The target is a lipocalin-like domain-containing protein from Tenacibaculum.

Target sequence: MKKLKTLGVLLICLIVNISCSDNDSNVELSDKQNLTKKTWTFDKFKFLDSSNNNGKYTSEDFQNKVNTLYNSLTMEFNDSGKGTLKSNSSQLIKNFTWKLTDNKLEMTLPNPNEATDDVVTYNITINNSQLALTMTEELVIFINGDELNVRGLQYYK

Starting minibinder sequence: MKERRKKRREEIKKELENLPDAVASIALDIVYMMEGFSSLSEEEIKEIIKNAIKKYEEMKKKEKK

A model of the two together, with the target as the first chain:
């Protein structure tokens, strides 16, 4: 059978489905729709690299530390381009604006000490149950008194 | 932005030197985590210190069990 018949069948199916949007329970959500659908709670951290570790600590050491730091962290992204970061460990709430372009998430936060806002950028992978933020800059943490730089993936559920 | 954040973190570390080591360690962890997102105000730092003291006291209670 020729490609023309296959194309014609696809076009007919597309036309028939225009009026059935209310009955389609299998709609695949866009990344933006998945992002704004729920409050995201921190799940776990996966280590990628450290610019200053020099072989001292394992990936598990970094993962354990960041998991402890980010425990109970939540993010909410509103359709309006605003959002809320909440840390229960610090009892701080930070409001932000955000922009998603393809898989690049930019979060802009007010800087109380300067006129210029802070910008944090991630590459994201998301579905209806998991948000993965790949860090583009290192976080600074402490392990046994050592100040360490770390980059990784932050998973949210 | 990296050098500004490093200088800021060292200033905060100096402010915490007069606290008990365990309290200062808790506060530094939270400060560094939050500074990964946004610079902190003096009011936010005061709140972090207060919560670090509370968390330290809770940890002491668990150790007695």
């Amino acid at each position: 059978m020729k490609k023309l018949k296959t194309l014609g069948v696809l076009l007919i199916c597309l036309i028939v489905n225009i009026s059935c949007s209310d009955n389609d329970s299998n709609v695949e959500l866009s990344d933006k729709q998945n992002l704004t659908k729920k409050t995201w709670t921190f799940d776990k951290f996966k280590f990628l690299d450290s610019s200053n570790n020099n072989g001292k600590y394992t990936s598990e050491d970094f993962q354990n530390k960041v998991n402890t730091l980010y425990n109970s962290l939540t993010m909410e992204f509103n359709d309006s381009g605003k959002g809320t970061l909440k840390s229960n460990s610090s009892q701080l709430i930070k409001n932000f604006t955000w922009k998603l372009t393809d898989n690049k998430l930019e979060m802009t936060l007010p800087n109380p000490n300067e006129a210029t806002d802070d910008v944090v950028t991630y590459n994201i992978t998301i579905n209806n149950s998991q948000l993965a933020l790949t860090m583009t800059e290192e976080l600074v943490i402490f392990i046994n008194g050592d100040e360490l730089n770390v980059r990784g993936l932050q998973y949210y559920k | 932005m990296k050098e500004r954040r490093k200088k800021r973190r060292e200033e905060i570390k100096k402010e915490l030197e007069n606290l008990p080591d365990a309290v200062a360690s808790i506060a530094l962890d939270i400060v560094y985590m939050m500074e990964g997102f946004s610079s902190l105000s003096e009011e936010e730092i005061k709140e972090i210190i207060k919560n670090a003291i509370k968390k330290y006291e809770e940890m002491k209670k668990k150790e007695k069990k």

All structures here are modelled, and every binding outcome is a prediction drawn from them rather than a measurement.

The first step makes two substitutions in the binder, M33F and L40P, and the modelled interface improves. M33, in the second helix, lies against the target's L69 and Y70. F33 keeps these neighbours and also reaches the target's L73, S87, S90 and L92, suggesting that the ring fills this largely nonpolar patch more fully. In the following loop, P40 retains the backbone hydrogen bond that L40 makes to the target's N113. Elsewhere, the binder's S38 and N51 gain hydrogen bonds to the target's D118 and Q91, while its I48 loses touch with L92. Neither substitution is tested alone, so the credit cannot be divided. Both are carried forward.

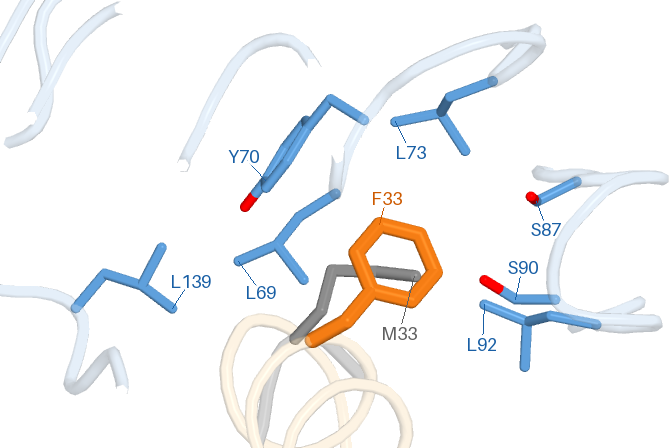
M33F among the target's L69, Y70, L73, S87, S90 and L92, with the old side chain in gray, the new one in orange and target residues in blue. Throughout, dashed lines are the polar contacts of just the one model drawn; the description keeps to bonds found in a majority of the models.

Step two, R5K in the binder's first helix, leaves predicted affinity about the same. R5 forms a salt bridge with the target's D118, whereas lysine only grazes that residue. The positive charge remains near the aspartate, which may be why losing the close pairing costs so little. The best design so far keeps R5.

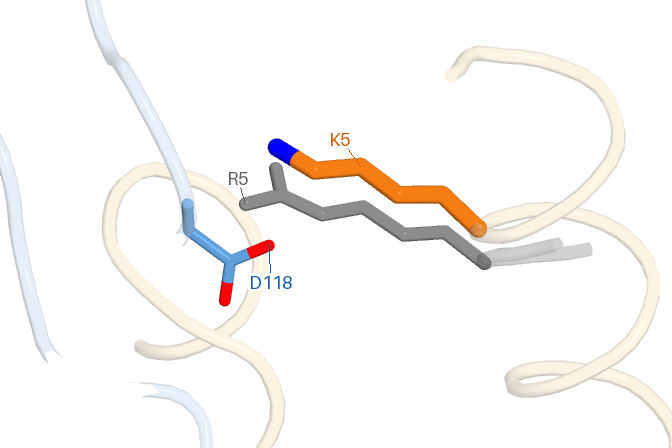
R5K beside the target's D118.

With F37A in the second helix, step three makes the binder far less likely to bind, by the model. F37 sits among the target's Y70, L73, M75 and L85, a hydrophobic cluster well suited to an aromatic ring. With alanine there, the model cannot place the binder reliably, so there are no new contacts to compare. A methyl group probably leaves too much of this space empty. F37 stays.

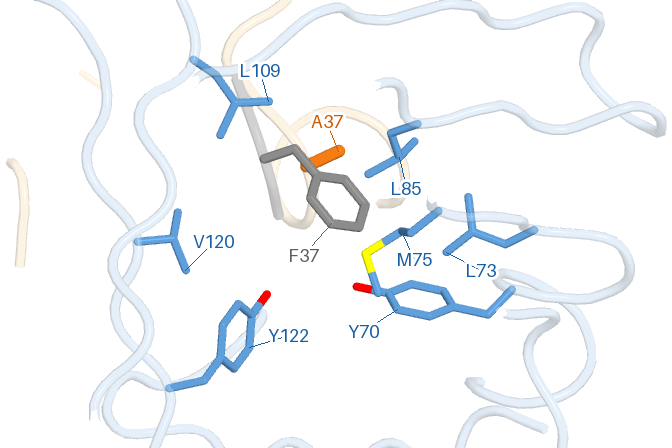
F37A with the target's Y70, L73, M75, L85, L109, V120 and Y122.

Step four is M1S, and the modelled interface is essentially unchanged. Neither methionine nor serine at the binder's N-terminus makes lasting contact with the target, so the difference in size and polarity appears to have little to act on. The substitution is not kept.

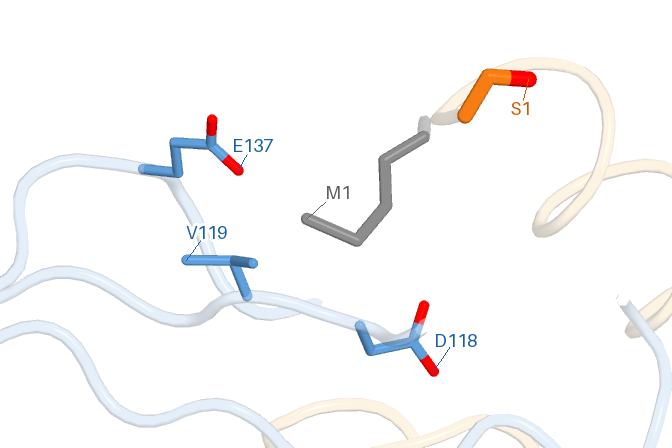
M1S shown with the target's D118, V119 and E137.

In step five, E44Y in the binder's third helix, predicted affinity decreases sharply. E44 forms a salt bridge with K94 on a target strand, and the tyrosine variant yields no dependable bound arrangement. Tyrosine can make hydrogen bonds, but it is bulkier and uncharged, so the likely problem is that the lysine loses its negative partner. The design retains E44.

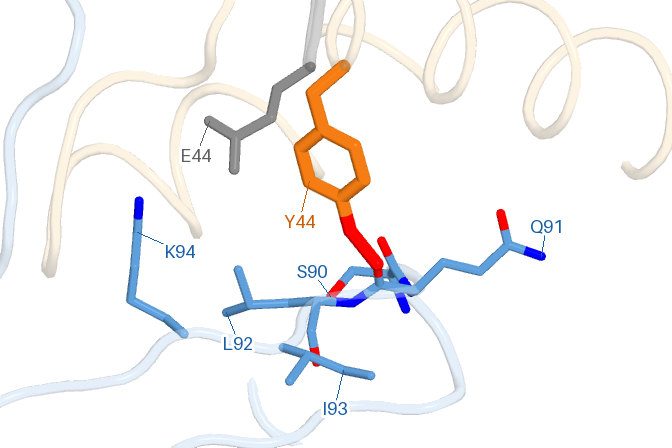
E44Y alongside the target's S90, Q91, L92, I93 and K94.

Step six puts S38T in the loop after the second helix, and predicted affinity increases. S38 touches the target's L109 and hydrogen-bonds to its D118 and to the backbone of its P110. T38 preserves all of this and also rests against the target's K94 and D118. Threonine keeps the hydroxyl while adding a methyl group, so it plausibly tightens the fit without giving up the polar bonds. T38 joins the best design so far.

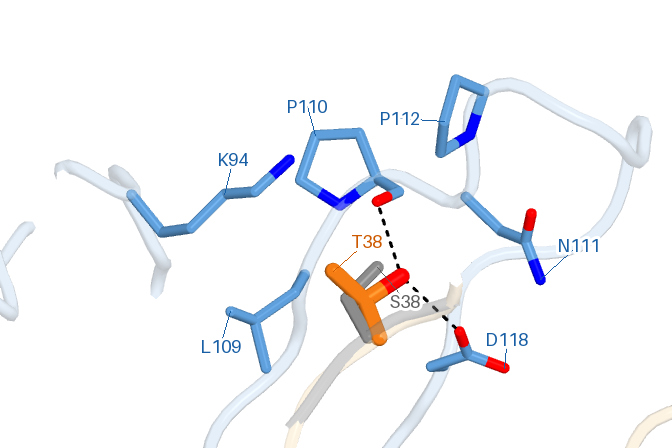
S38T among the target's K94, L109, P110 and D118.

F37W, in step seven, leaves the binder about as likely to bind, by the model. In the current design, F37 contacts the target's Y70, M75, L85 and L109. Tryptophan keeps these, extends to the target's L73 and V120, and hydrogen-bonds to its Y122. The binder's K55 also gains a hydrogen bond to the backbone of the target's S89. The site seems to have room for a larger aromatic ring, though the contacts do not explain why the extra interactions bring no gain. F37 is retained.

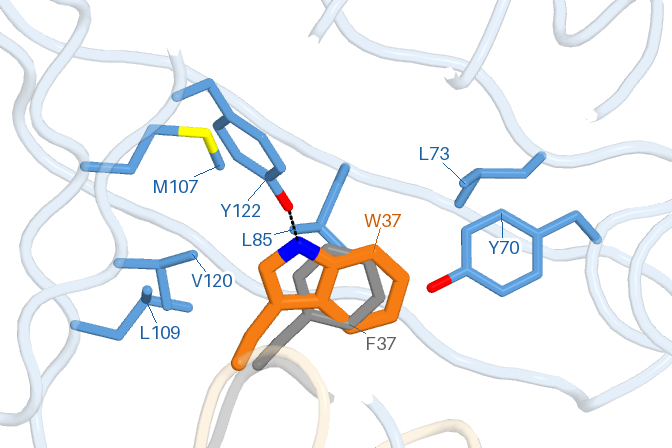
F37W surrounded by the target's Y70, L73, L85, L109, V120 and Y122.

Step eight introduces M34Y in the second helix, and the modelled interface improves. M34 leans on the target's L92. Y34 lies against both L92 and K94 and hydrogen-bonds to the backbone of the target's Q91. Tyrosine probably suits this strand because its ring can cover leucine and the aliphatic stem of lysine while its hydroxyl meets a polar backbone group. Meanwhile, the binder's F37 trades the target's M75 for L73, and its R9 loses contact with the target's V140. Y34 is carried forward.

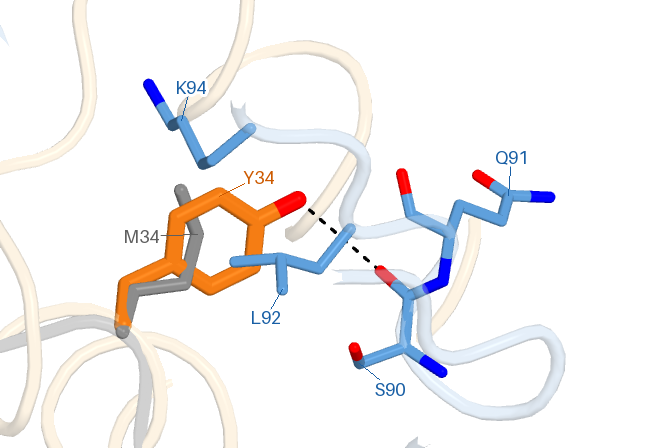
M34Y next to the target's S90, Q91, L92 and K94.

At step nine, E44K, the modelled interface deteriorates severely. The salt bridge to the target's K94 disappears, and K44 finds no stable partner. Other binder residues also lose contacts with the target: Y34 with K94, T38 with L109 and S39 with N113. The binder's R9 gains a salt bridge to the target's E147 and its K13 meets F142, but these evidently do not compensate. As with tyrosine, the missing negative charge is the likely cause, perhaps compounded here by repulsion between lysines. E44 stays.

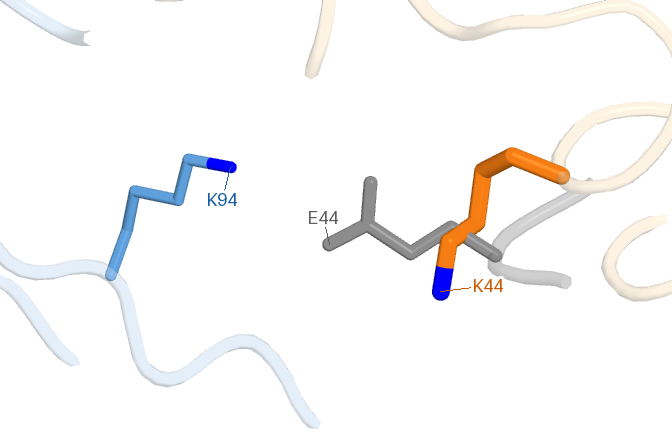
E44K shown with the target's K94.

Step ten makes R4E in the first helix, and the binder becomes more likely to bind, by the model. R4 has a salt bridge with the target's E114, which E4 scarcely reaches. The binder's R5 now settles against the target's D118, while its Y32 loses contact with the target's E147. A better seat for R5 might contribute, but the contacts do not really explain why giving up a salt bridge and placing an acid near other acids should help. E4 becomes part of the best design so far.

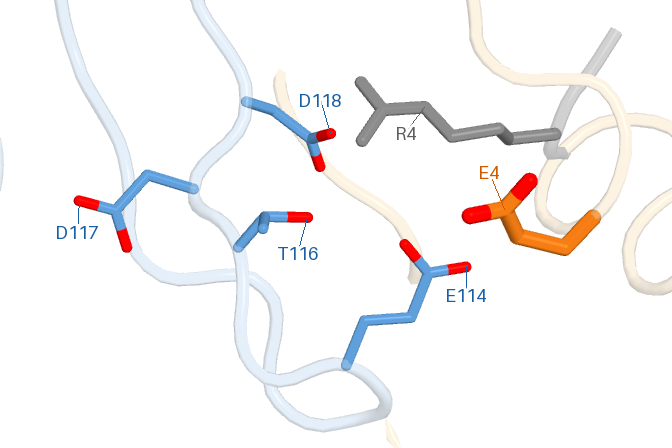
R4E near the target's E114, T116, D117 and D118.

Step eleven changes the neighbouring position with R5L, and predicted affinity decreases. R5 both touches the target's D118 and forms a salt bridge with it, whereas leucine makes no persistent contact. The binder's R8 also parts from the target's N113. Around the target's E147, the binder's Y32 gains a hydrogen bond and its E10 is no longer close, yet the net result is a loss. Since lysine is tolerated at position 5, albeit in an earlier design, a positive charge may matter more than the exact salt bridge. R5 is kept.

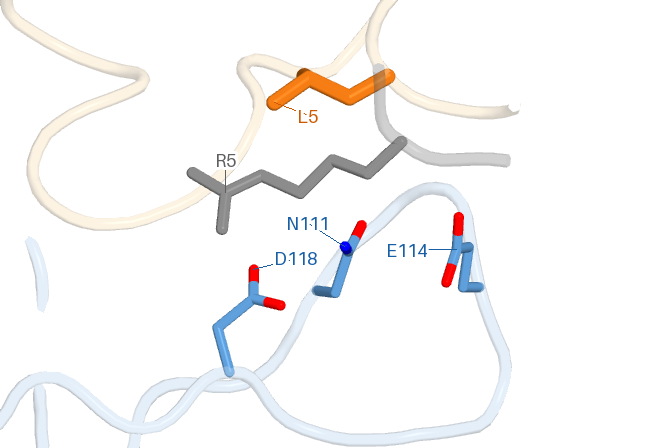
R5L with the target's N111, E114 and D118.

In step twelve, E47S in the third helix, the modelled interface holds about level. E47 has no consistent partner on the target. S47 hydrogen-bonds to the target's Q91, and the binder's N51 gains a bond to the backbone of the target's S89. Such bonds may do little more than replace those the same groups would make with water. The substitution is not adopted.

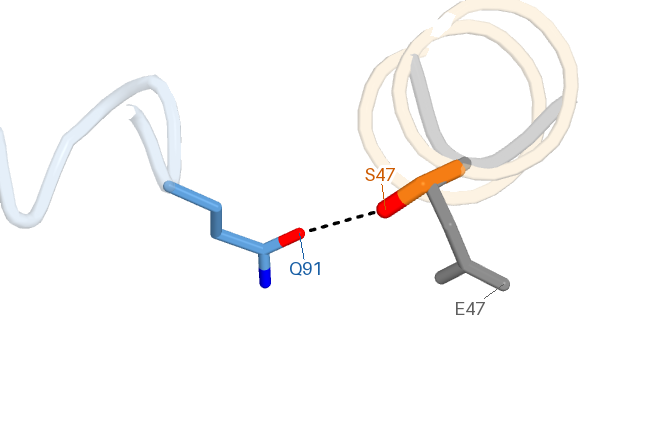
E47S beside the target's Q91.

Step thirteen, K55R further along the third helix, has little effect on predicted affinity. Lysine and arginine each hydrogen-bond to the backbone of the target's S89. Both are long, positively charged donors, and they appear interchangeable in this role. K55 remains.

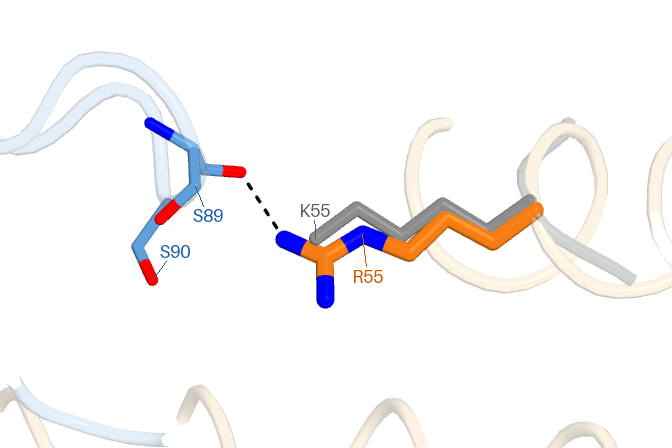
K55R near the target's S89 and S90.

Step fourteen places D29I in the second helix, and predicted affinity decreases steeply. D29 forms a salt bridge with K65 and touches L69, both in a helical part of the target. With isoleucine, the model settles on no trustworthy complex. A nonpolar side chain could in principle suit the leucine, but it cannot pair with the lysine, which suggests that the charge is what counts here. The added branched bulk may also fit poorly. D29 is retained.

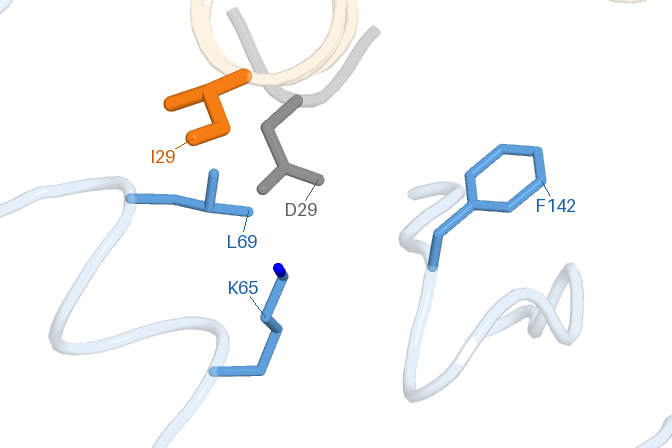
D29I with the target's K65, L69 and F142.

Step fifteen combines F37A and K55R, and by the model the binder is far less likely to bind. In the best design so far, F37 nestles against the target's Y70, L85 and L109, and K55 bonds to the backbone of the target's S89. The double variant cannot be positioned with any certainty. Earlier steps separate the two substitutions: F37A alone has a similarly large effect, while K55R alone is neutral. The missing ring is therefore the probable cause. Neither is carried forward.

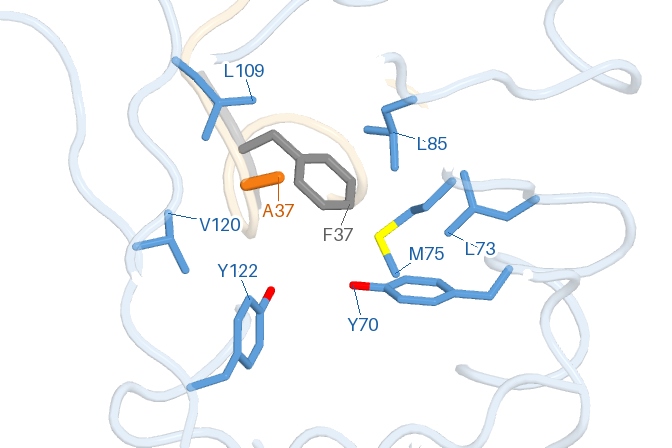
F37A amid the target's Y70, L73, M75, L85 and L109.

With E44Q in step sixteen, the modelled interface deteriorates greatly. Glutamine loses the salt bridge to the target's K94 and holds no other contact. The binder's Y34 also comes away from K94, and its R5 and R8 no longer rest on the target's D118 and N113, although its R9 gains contacts with V140 and E147. Glutamine is nearly the same size and shape as glutamate, so this is the clearest sign that charge matters at position 44, in line with the tyrosine and lysine results. E44 stays.

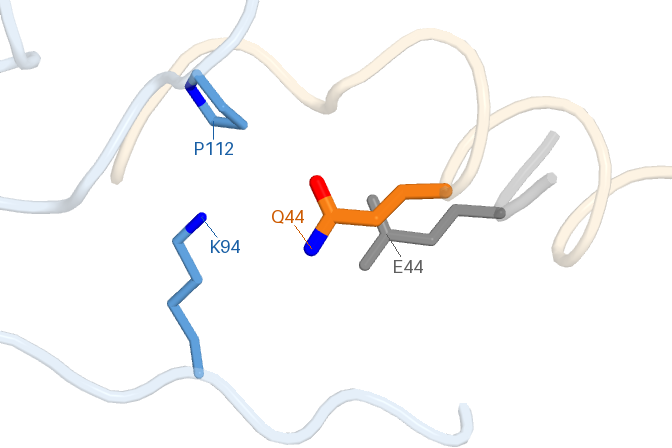
E44Q beside the target's K94 and P112.

The best design overall is the one from step ten, carrying R4E, M33F, M34Y, S38T and L40P. Its predicted affinity is far higher than that of the starting design, and its interface is modelled with confidence.

Final sequence: MKEERKKRREEIKKELENLPDAVASIALDIVYFYEGFTSPSEEEIKEIIKNAIKKYEEMKKKEKK

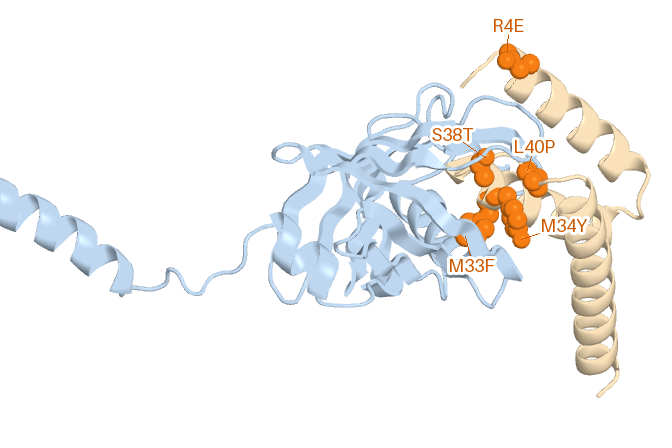
The whole final complex, with the target in pale blue, the binder in pale orange and the side chains that differ from the start as orange spheres.

For this target, the predictions favor a helix with an aromatic face. On the binder, F33 covers the target's L69, Y70, L73 and L92, though its benefit is seen only together with P40. Y34 lies over the target's L92 and K94 and bonds to the nearby backbone, at S90 in the final model. Position 37 calls for a large ring against the target's Y70, L85 and L109, with phenylalanine and tryptophan doing about equally well. In the adjoining loop, threonine at 38 combines close packing with hydrogen bonds to the target's P110 and D118.

Around this core, the predictions favor acidic residues at binder positions 29 and 44, facing the target's K65 and K94, and a positive residue at 5, near its D118. Glutamate is preferred to arginine at 4 for reasons that remain unclear, and the substitutions tried at 1, 47 and 55 make little difference. The changes to avoid, by the model, are shrinking 37 to alanine, removing the negative charge at 29 or 44, and, less severely, replacing the positive residue at 5 with leucine.